The target is a large polyvalent protein associated domain-containing protein from Burkholderia: MSVGQRIHSLLYGGRNGIVYAIHGEQHPEGVQSLAHAVMHGGGAEFDIVFDNGTISHRLPECILRGVQWRVHDDIADADEIAAALANAATMQATRAAQAAETRQRADDKRVRLATASEYRHLKQGDDVYSGRLAAANIRIELKRAFPGVKFSVRMTHYGAVSVHWTDGPRQAEVEALCRRYKAGRFNSMEDIYEHAVQPWHHVFGGLEYLSVSREESAALVAQAIDAVYAGHAASLAAIPKPAPEQFRRGELIHVCVPGLARDLHTLICAQLRDVA

The starting design is a 65-residue minibinder: SFIEDLLERLKKEGTKHVAIFVPIDDPDNDDPNLQKYKVFIYTRKGKDPDYKVRELDEPIPLPRQ

Predicted structure:
Amino acid sequence: MSVGQRIHSLLYGGRNGIVYAIHGEQHPEGVQSLAHAVMHGGGAEFDIVFDNGTISHRLPECILRGVQWRVHDDIADADEIAAALANAATMQATRAAQAAETRQRADDKRVRLATASEYRHLKQGDDVYSGRLAAANIRIELKRAFPGVKFSVRMTHYGAVSVHWTDGPRQAEVEALCRRYKAGRFNSMEDIYEHAVQPWHHVFGGLEYLSVSREESAALVAQAIDAVYAGHAASLAAIPKPAPEQFRRGELIHVCVPGLARDLHTLICAQLRDVA
Amino acid sequence: SFIEDLLERLKKEGTKHVAIFVPIDDPDNDDPNLQKYKVFIYTRKGKDPDYKVRELDEPIPLPRQ
């Protein structure tokens, strides 16, 4: 390969590049691969500018000779190389400016949240991931929104919060209130965090895993059973109305409902989602 | 380890460059037909008995096998 050599990478939907520097002596005949996991050999390293503004520095010959790369015969001249490098610098500067602006907007929002009078009742701290601050604020918000309902809000593990209560508000209502505390997820295999973190989490706390469940009393279950039998009288005509305890013990899972392709337990569960 | 034994063999052969592809799990991966790899480049200069390692700036996606 020569300085000015045009190359094409098949990766990422295709990139066109120009080699603008070569370091060391080329030995393309010495390049070998082993089990798709190792490329080795060669002697040279290449500096490459791509049309998307990316620059590869010191790319080893053994990578460049891989099956995803194509070397074209045409050679860019010095003016073309200079133009490609200038384009890359412009694109990199634009991306850096956009990233800085995004960071500034996030910081501005964080300050606005931390000083907003409407959130004075919430605790503050930079605890994005543990769930401890988030759980404390979830308790505060649930007490304000549903003042007669006893909630259990517990941090079950690092980053995991569970919310439990008996009767009262529907699960969807409680989930909607708690959902904004769900933040990014730590990927332990890659040692990185998923980018779902918002300014809210830096002020009022975040968590990775949220479990929300309502316990339904026998009275609430009885109400749901009555509604199911009223709404599906024809399909249930031959099936005796169960006691709430049969539902709570899971005894209705085996009771098929003609014409609905559902068991009776699942039908009652669907009804319960709509009962407050 | 396999990597250590391989590097020793390649060092004896005078190999200057070794690129090792390590698969990564990316839960945000949009293409189920591609596997992303971190790429580690081992470079040996002159008579230096040891490779120096660096990570390639971007992961490389390859077709799944």

The binder's first strand pairs with the target's backbone at Ala37, Met39 and Gly41, while its helix rests on target Leu34, Val38 and His40. Its C-terminal stretch runs past target Leu11, Tyr12 and Arg15. All structures and outcomes here are model predictions, untested by experiment.

## Step 1

Problem: Binder Val18 lies against target His40, Pro27 grazes target Asn187, and Arg54 hydrogen-bonds to the target backbone at His57 and Arg58. What does V18F+P27N+R54S do?

Solution: It is predicted to be severely damaging, so the starting sequence remains the working design. No reliable complex emerges. Crowding at position 18 or losing the arginine's bonds could be responsible.

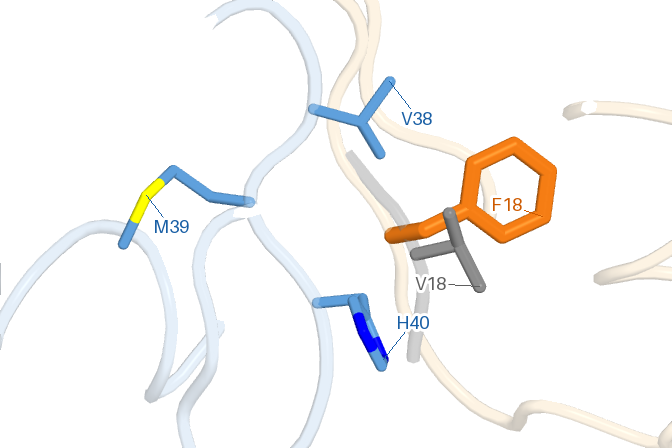
V18F beside target Val38, Met39 and His40, with the old side chain gray, the new one orange and target residues blue. Each close-up shows one of several predicted models, with close polar atoms joined by dashes; a bond that most other predictions lack is treated as absent in the text.

## Step 2

Problem: Binder loop residue Glu58 forms a salt bridge with target Arg15. How does E58I fare?

Solution: It is expected to enhance affinity and joins the working design. Ile58 settles against target Leu11, and binder Ile20 and Leu56 gain contacts too. This nonpolar packing may outweigh the salt bridge.

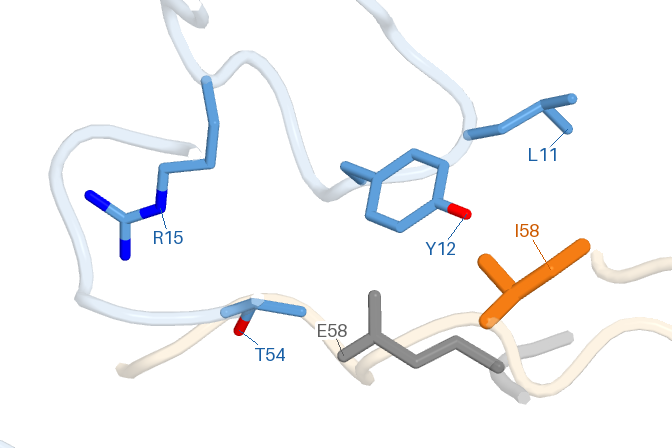
E58I near target Leu11, Tyr12, Arg15 and Thr54.

## Step 3

Problem: Leu10, on the binder's helix, rests on target His40. What follows from L10K?

Solution: The design is far less likely to bind, by the model, and leucine stays. Lysine adds a hydrogen bond to His40, but binder Leu6 loses target Leu34 and binder Ile20 loses target Val38. The bond apparently cannot repay the disturbed packing.

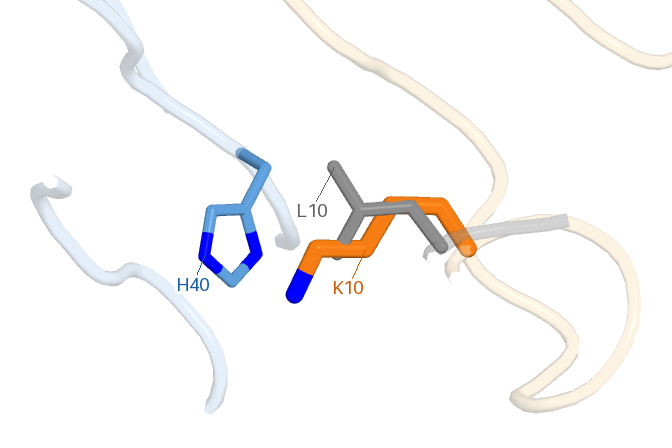
L10K beside target His40.

## Step 4

Problem: Binder Leu6 and Leu10 cover target Leu34, Val38 and His40. Binder Phe21 touches target Leu11 and pairs with the backbone of target Ala37. What happens with L6K+L10Q+F21P?

Solution: A large drop in affinity is expected, and the set is discarded. The model cannot place the binder confidently. Proline lacks the amide hydrogen used in strand pairing, though the polar helix edits may also contribute.

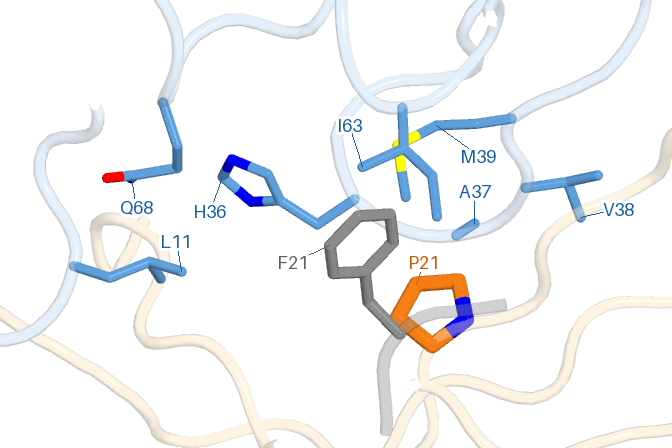
F21P among target Leu11, His36 to Met39, Ile63 and Gln68.

## Step 5

Problem: Binder loop residue Asp26 leans on target Met189. What does the charge reversal D26K bring?

Solution: It is predicted to be damaging and is not kept. Lysine finds no lasting partner on the target, although the contacts alone do not establish the cause.

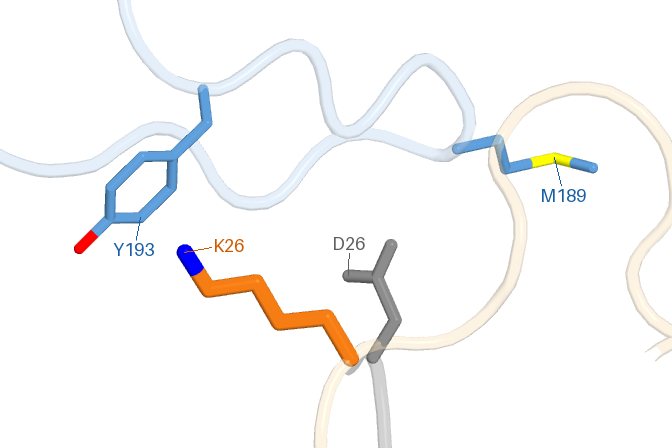
D26K near target Met189 and Tyr193.

## Step 6

Problem: Binder Leu10 touches target His40. On the binder's pairing strand, His17 meets target Gly43, Glu45 and Pro60, and Ala19 faces target Ile63. How does L10I+H17I+A19L fare?

Solution: By the model, binding becomes much less likely, so the edits are dropped. There is no dependable bound arrangement, perhaps because branched side chains fit poorly where the backbones meet.

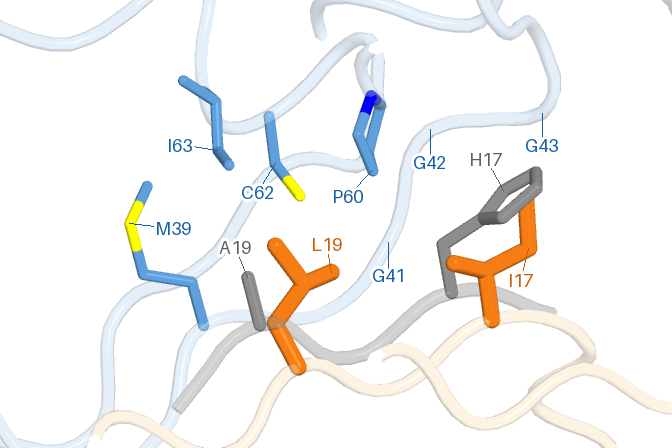
H17I+A19L among target Met39, Gly41 to Gly43, Pro60, Cys62 and Ile63.

## Step 7

Problem: Ile60, on the binder's fourth strand, currently has no stable target contact. Does I60L matter?

Solution: It is predicted to be tolerated without gain, and isoleucine stays. Leucine only brushes target Tyr12, probably too lightly to count.

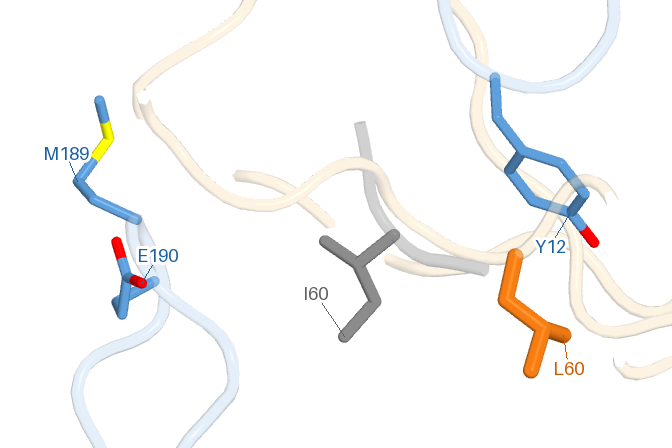
I60L near target Tyr12, Met189 and Glu190.

## Step 8

Problem: Binder Asp26 touches target Met189, while binder Asn29 and Ile60 lack steady partners. What does D26E+N29E+I60E do?

Solution: Expected affinity is about the same, and the set is not adopted. None of the glutamates holds the target. The Met189 contact disappears here too, so its loss alone seems not to explain step 5.

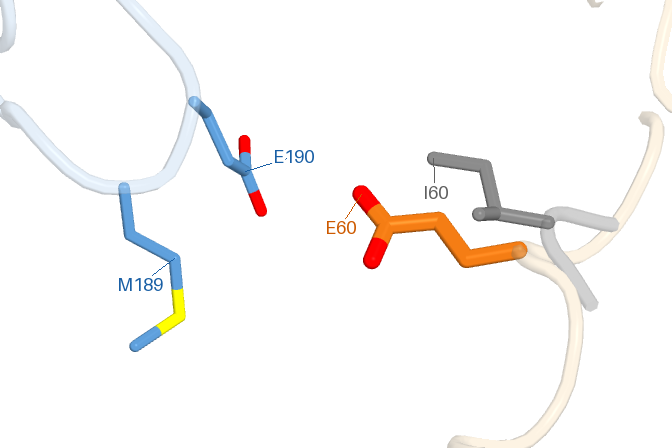
I60E near target Met189 and Glu190.

## Step 9

Problem: In the binder, Leu6 sits on target Leu34 and Val38, Asp30 has no steady contact, and Val39 grazes target Ile63. What comes of L6K+D30E+V39L?

Solution: The combination is expected to reduce affinity and is rejected. Lys6 merely skims target His40, and Leu39 skims target Leu11 and Ile63. Lost hydrophobic packing under the helix is a plausible cause.

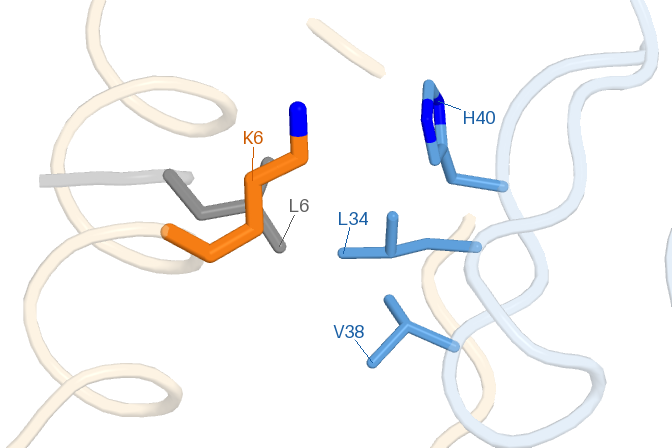
L6K beside target Leu34, Val38 and His40.

## Step 10

Problem: Binder Ala19 pairs with target Met39 and touches target Ile63. In the binder's loops, Asn29 lacks a partner and Pro59 meets target Tyr12. What about A19Y+N29Y+P59M?

Solution: The set is predicted to be highly damaging and is dropped. No convincing complex forms. As in step 6, position 19 may lack room for a large side chain, though neither step isolates it.

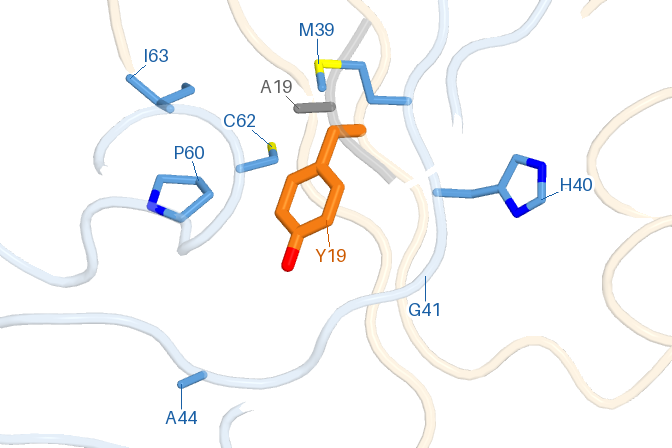
A19Y among target Met39 to Gly41, Ala44, Pro60, Cys62 and Ile63.

## Step 11

Problem: Binder Phe21 contacts target Leu11 and Ala37. How does F21M compare?

Solution: The design is about as likely to bind, by the model, so phenylalanine remains. Methionine keeps the backbone bond and touches target Ala37, Met39 and Gln68, suggesting that a ring is dispensable.

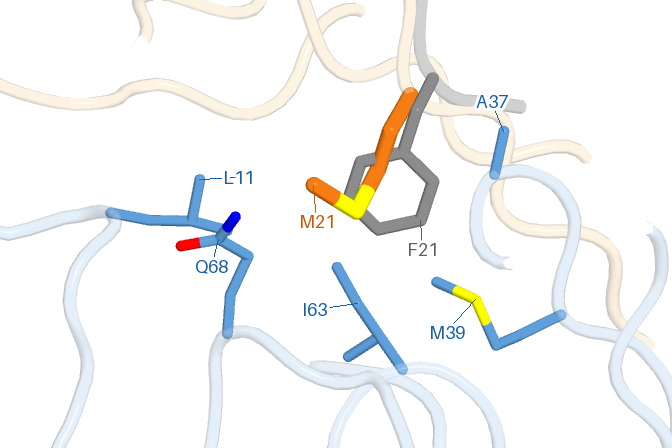
F21M among target Leu11, Ala37, Met39, Ile63 and Gln68.

## Step 12

Problem: Binder Leu10 and Ile58 touch target His40 and Leu11 respectively, while binder Pro49 has no steady contact. What does L10F+P49A+I58E do?

Solution: It is predicted to be tolerated but is not carried forward. Phe10 spans target Val38 and His40, and Glu58 regains target Arg15. Broader helix packing might offset the reversal of step 2.

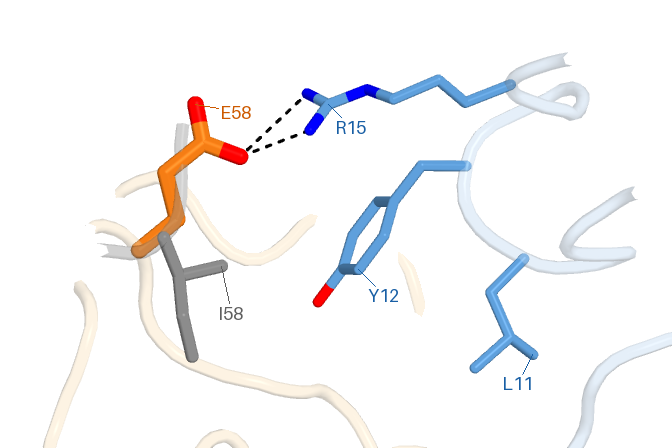
I58E near target Leu11, Tyr12 and Arg15.

## Step 13

Problem: Glu8 on the binder's helix and Pro61 and Leu62 on its fourth strand have no lasting target contacts. What follows from E8D+P61F+L62V?

Solution: The trio is predicted to be advantageous and enters the working design. Phe61 forms a backbone hydrogen bond with target Leu11, which binder Val62 also touches, and binder Asp57 bonds to target Ser56. Replacing proline may free this strand to pair.

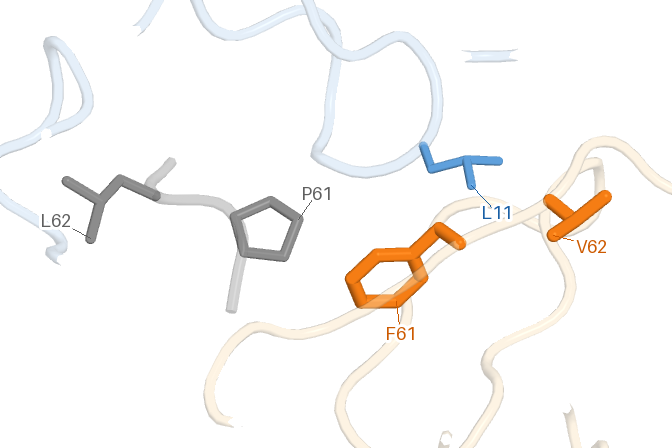
P61F+L62V beside target Leu11, with the old binder laid onto the new pose.

## Step 14

Problem: Binder Ile60 now rests on target Leu11, while binder Ile3 (helix) and Tyr37 (second strand) lack steady partners. How does I3V+Y37H+I60L fare?

Solution: Binding is more likely, by the model, and all three are kept. Leu60 reaches target Trp69 as well as Leu11, and binder Arg54 gains a salt bridge with target Glu45. Leucine may suit the newly paired strand, but it was neutral in step 7 and cannot take sole credit.

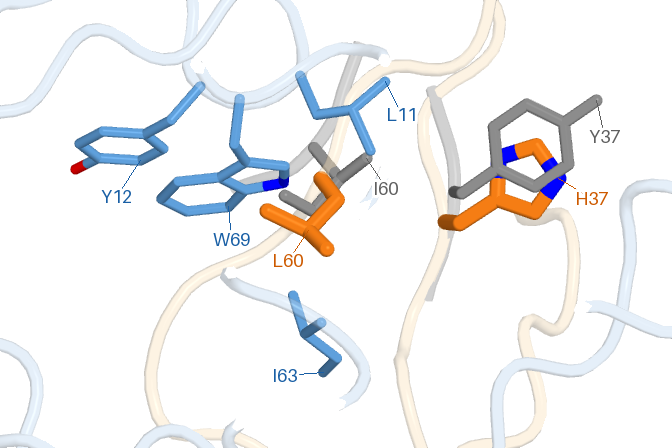
I60L+Y37H with target Leu11, Tyr12, Ile63 and Trp69.

## Step 15

Problem: Val39, on the binder's second strand, lightly touches target Ile63. What does V39Y do?

Solution: It is expected to reduce affinity sharply, and valine stays. Tyrosine lies on Ile63 and hydrogen-bonds to target Gln68 and Trp69, but binder Leu6 loses target Leu34 and binder Lys16 loses target Gly43. The ring may lever the binder out of position.

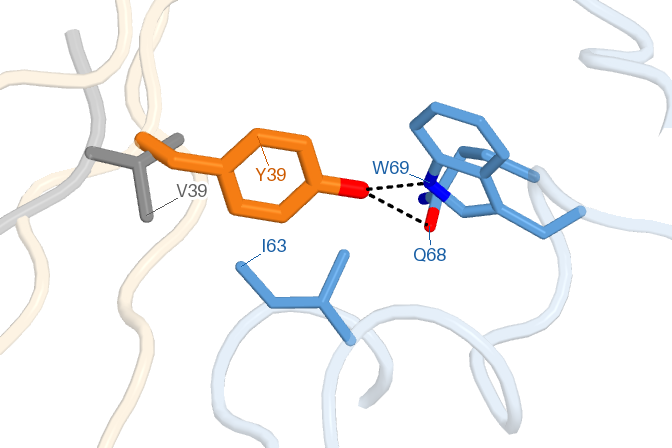
V39Y beside target Ile63, Gln68 and Trp69.

## Step 16

Problem: In the binder, Leu10 meets target His40, Leu60 meets target Leu11 and Trp69, and Gln65 has no stable partner. What comes of L10F+L60I+Q65N?

Solution: Predicted affinity holds level, and the working design stands. Phe10 adds target Val38 while Ile60 gives up Trp69, which binder Ile58 now touches. Gains and losses may cancel.

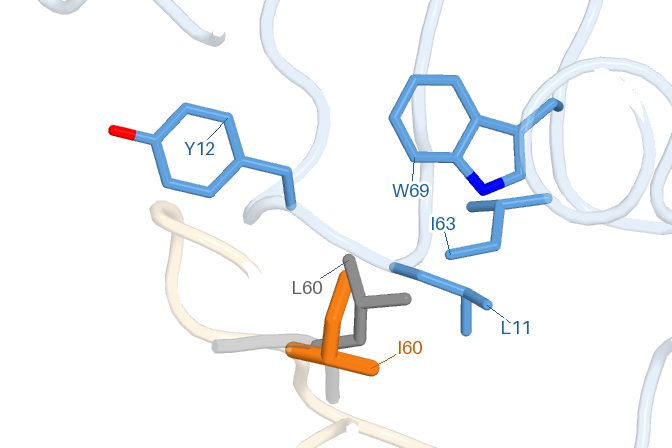
L60I with target Leu11, Tyr12, Ile63 and Trp69.

## What the target wants

The best design comes from step 14 and is far more likely to bind than the start, by the model. It carries I3V+E8D+Y37H+E58I+I60L+P61F+L62V: SFVEDLLDRLKKEGTKHVAIFVPIDDPDNDDPNLQKHKVFIYTRKGKDPDYKVRELDIPLFVPRQ

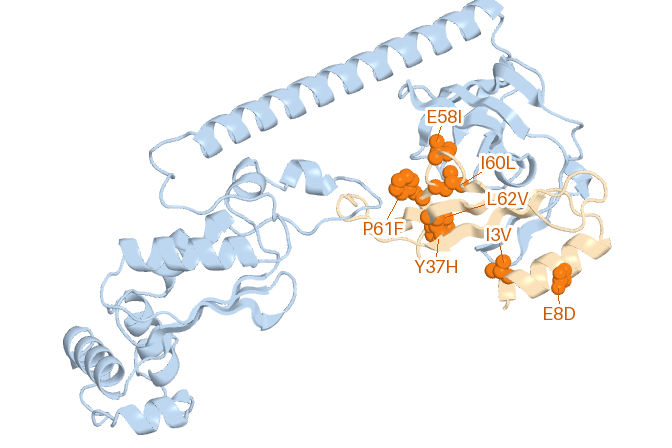
The final complex, with the target pale blue, the binder pale orange and side chains that differ from the start as orange spheres.

The predictions favor a binder strand that pairs with target Ala37, Met39 and Gly41, carrying histidine at 17, a small residue at 19, and phenylalanine or methionine at 21. On the binder's helix, they favor leucine at 6 and leucine or phenylalanine at 10, covering target Leu34, Val38 and His40.

Toward the binder's C-terminus, the favored design has Arg54 opposite target Glu45, nonpolar residues at 58 and 60 around target Leu11, Tyr12 and Trp69, and a backbone free to hydrogen-bond at 61.

The predictions disfavor lysine at binder positions 10 and 26 and tyrosine at 39. Combined edits also warn against charge at 6, bulk at 19 and proline in a pairing strand. New hydrogen bonds appear to be a poor trade when they cost established packing.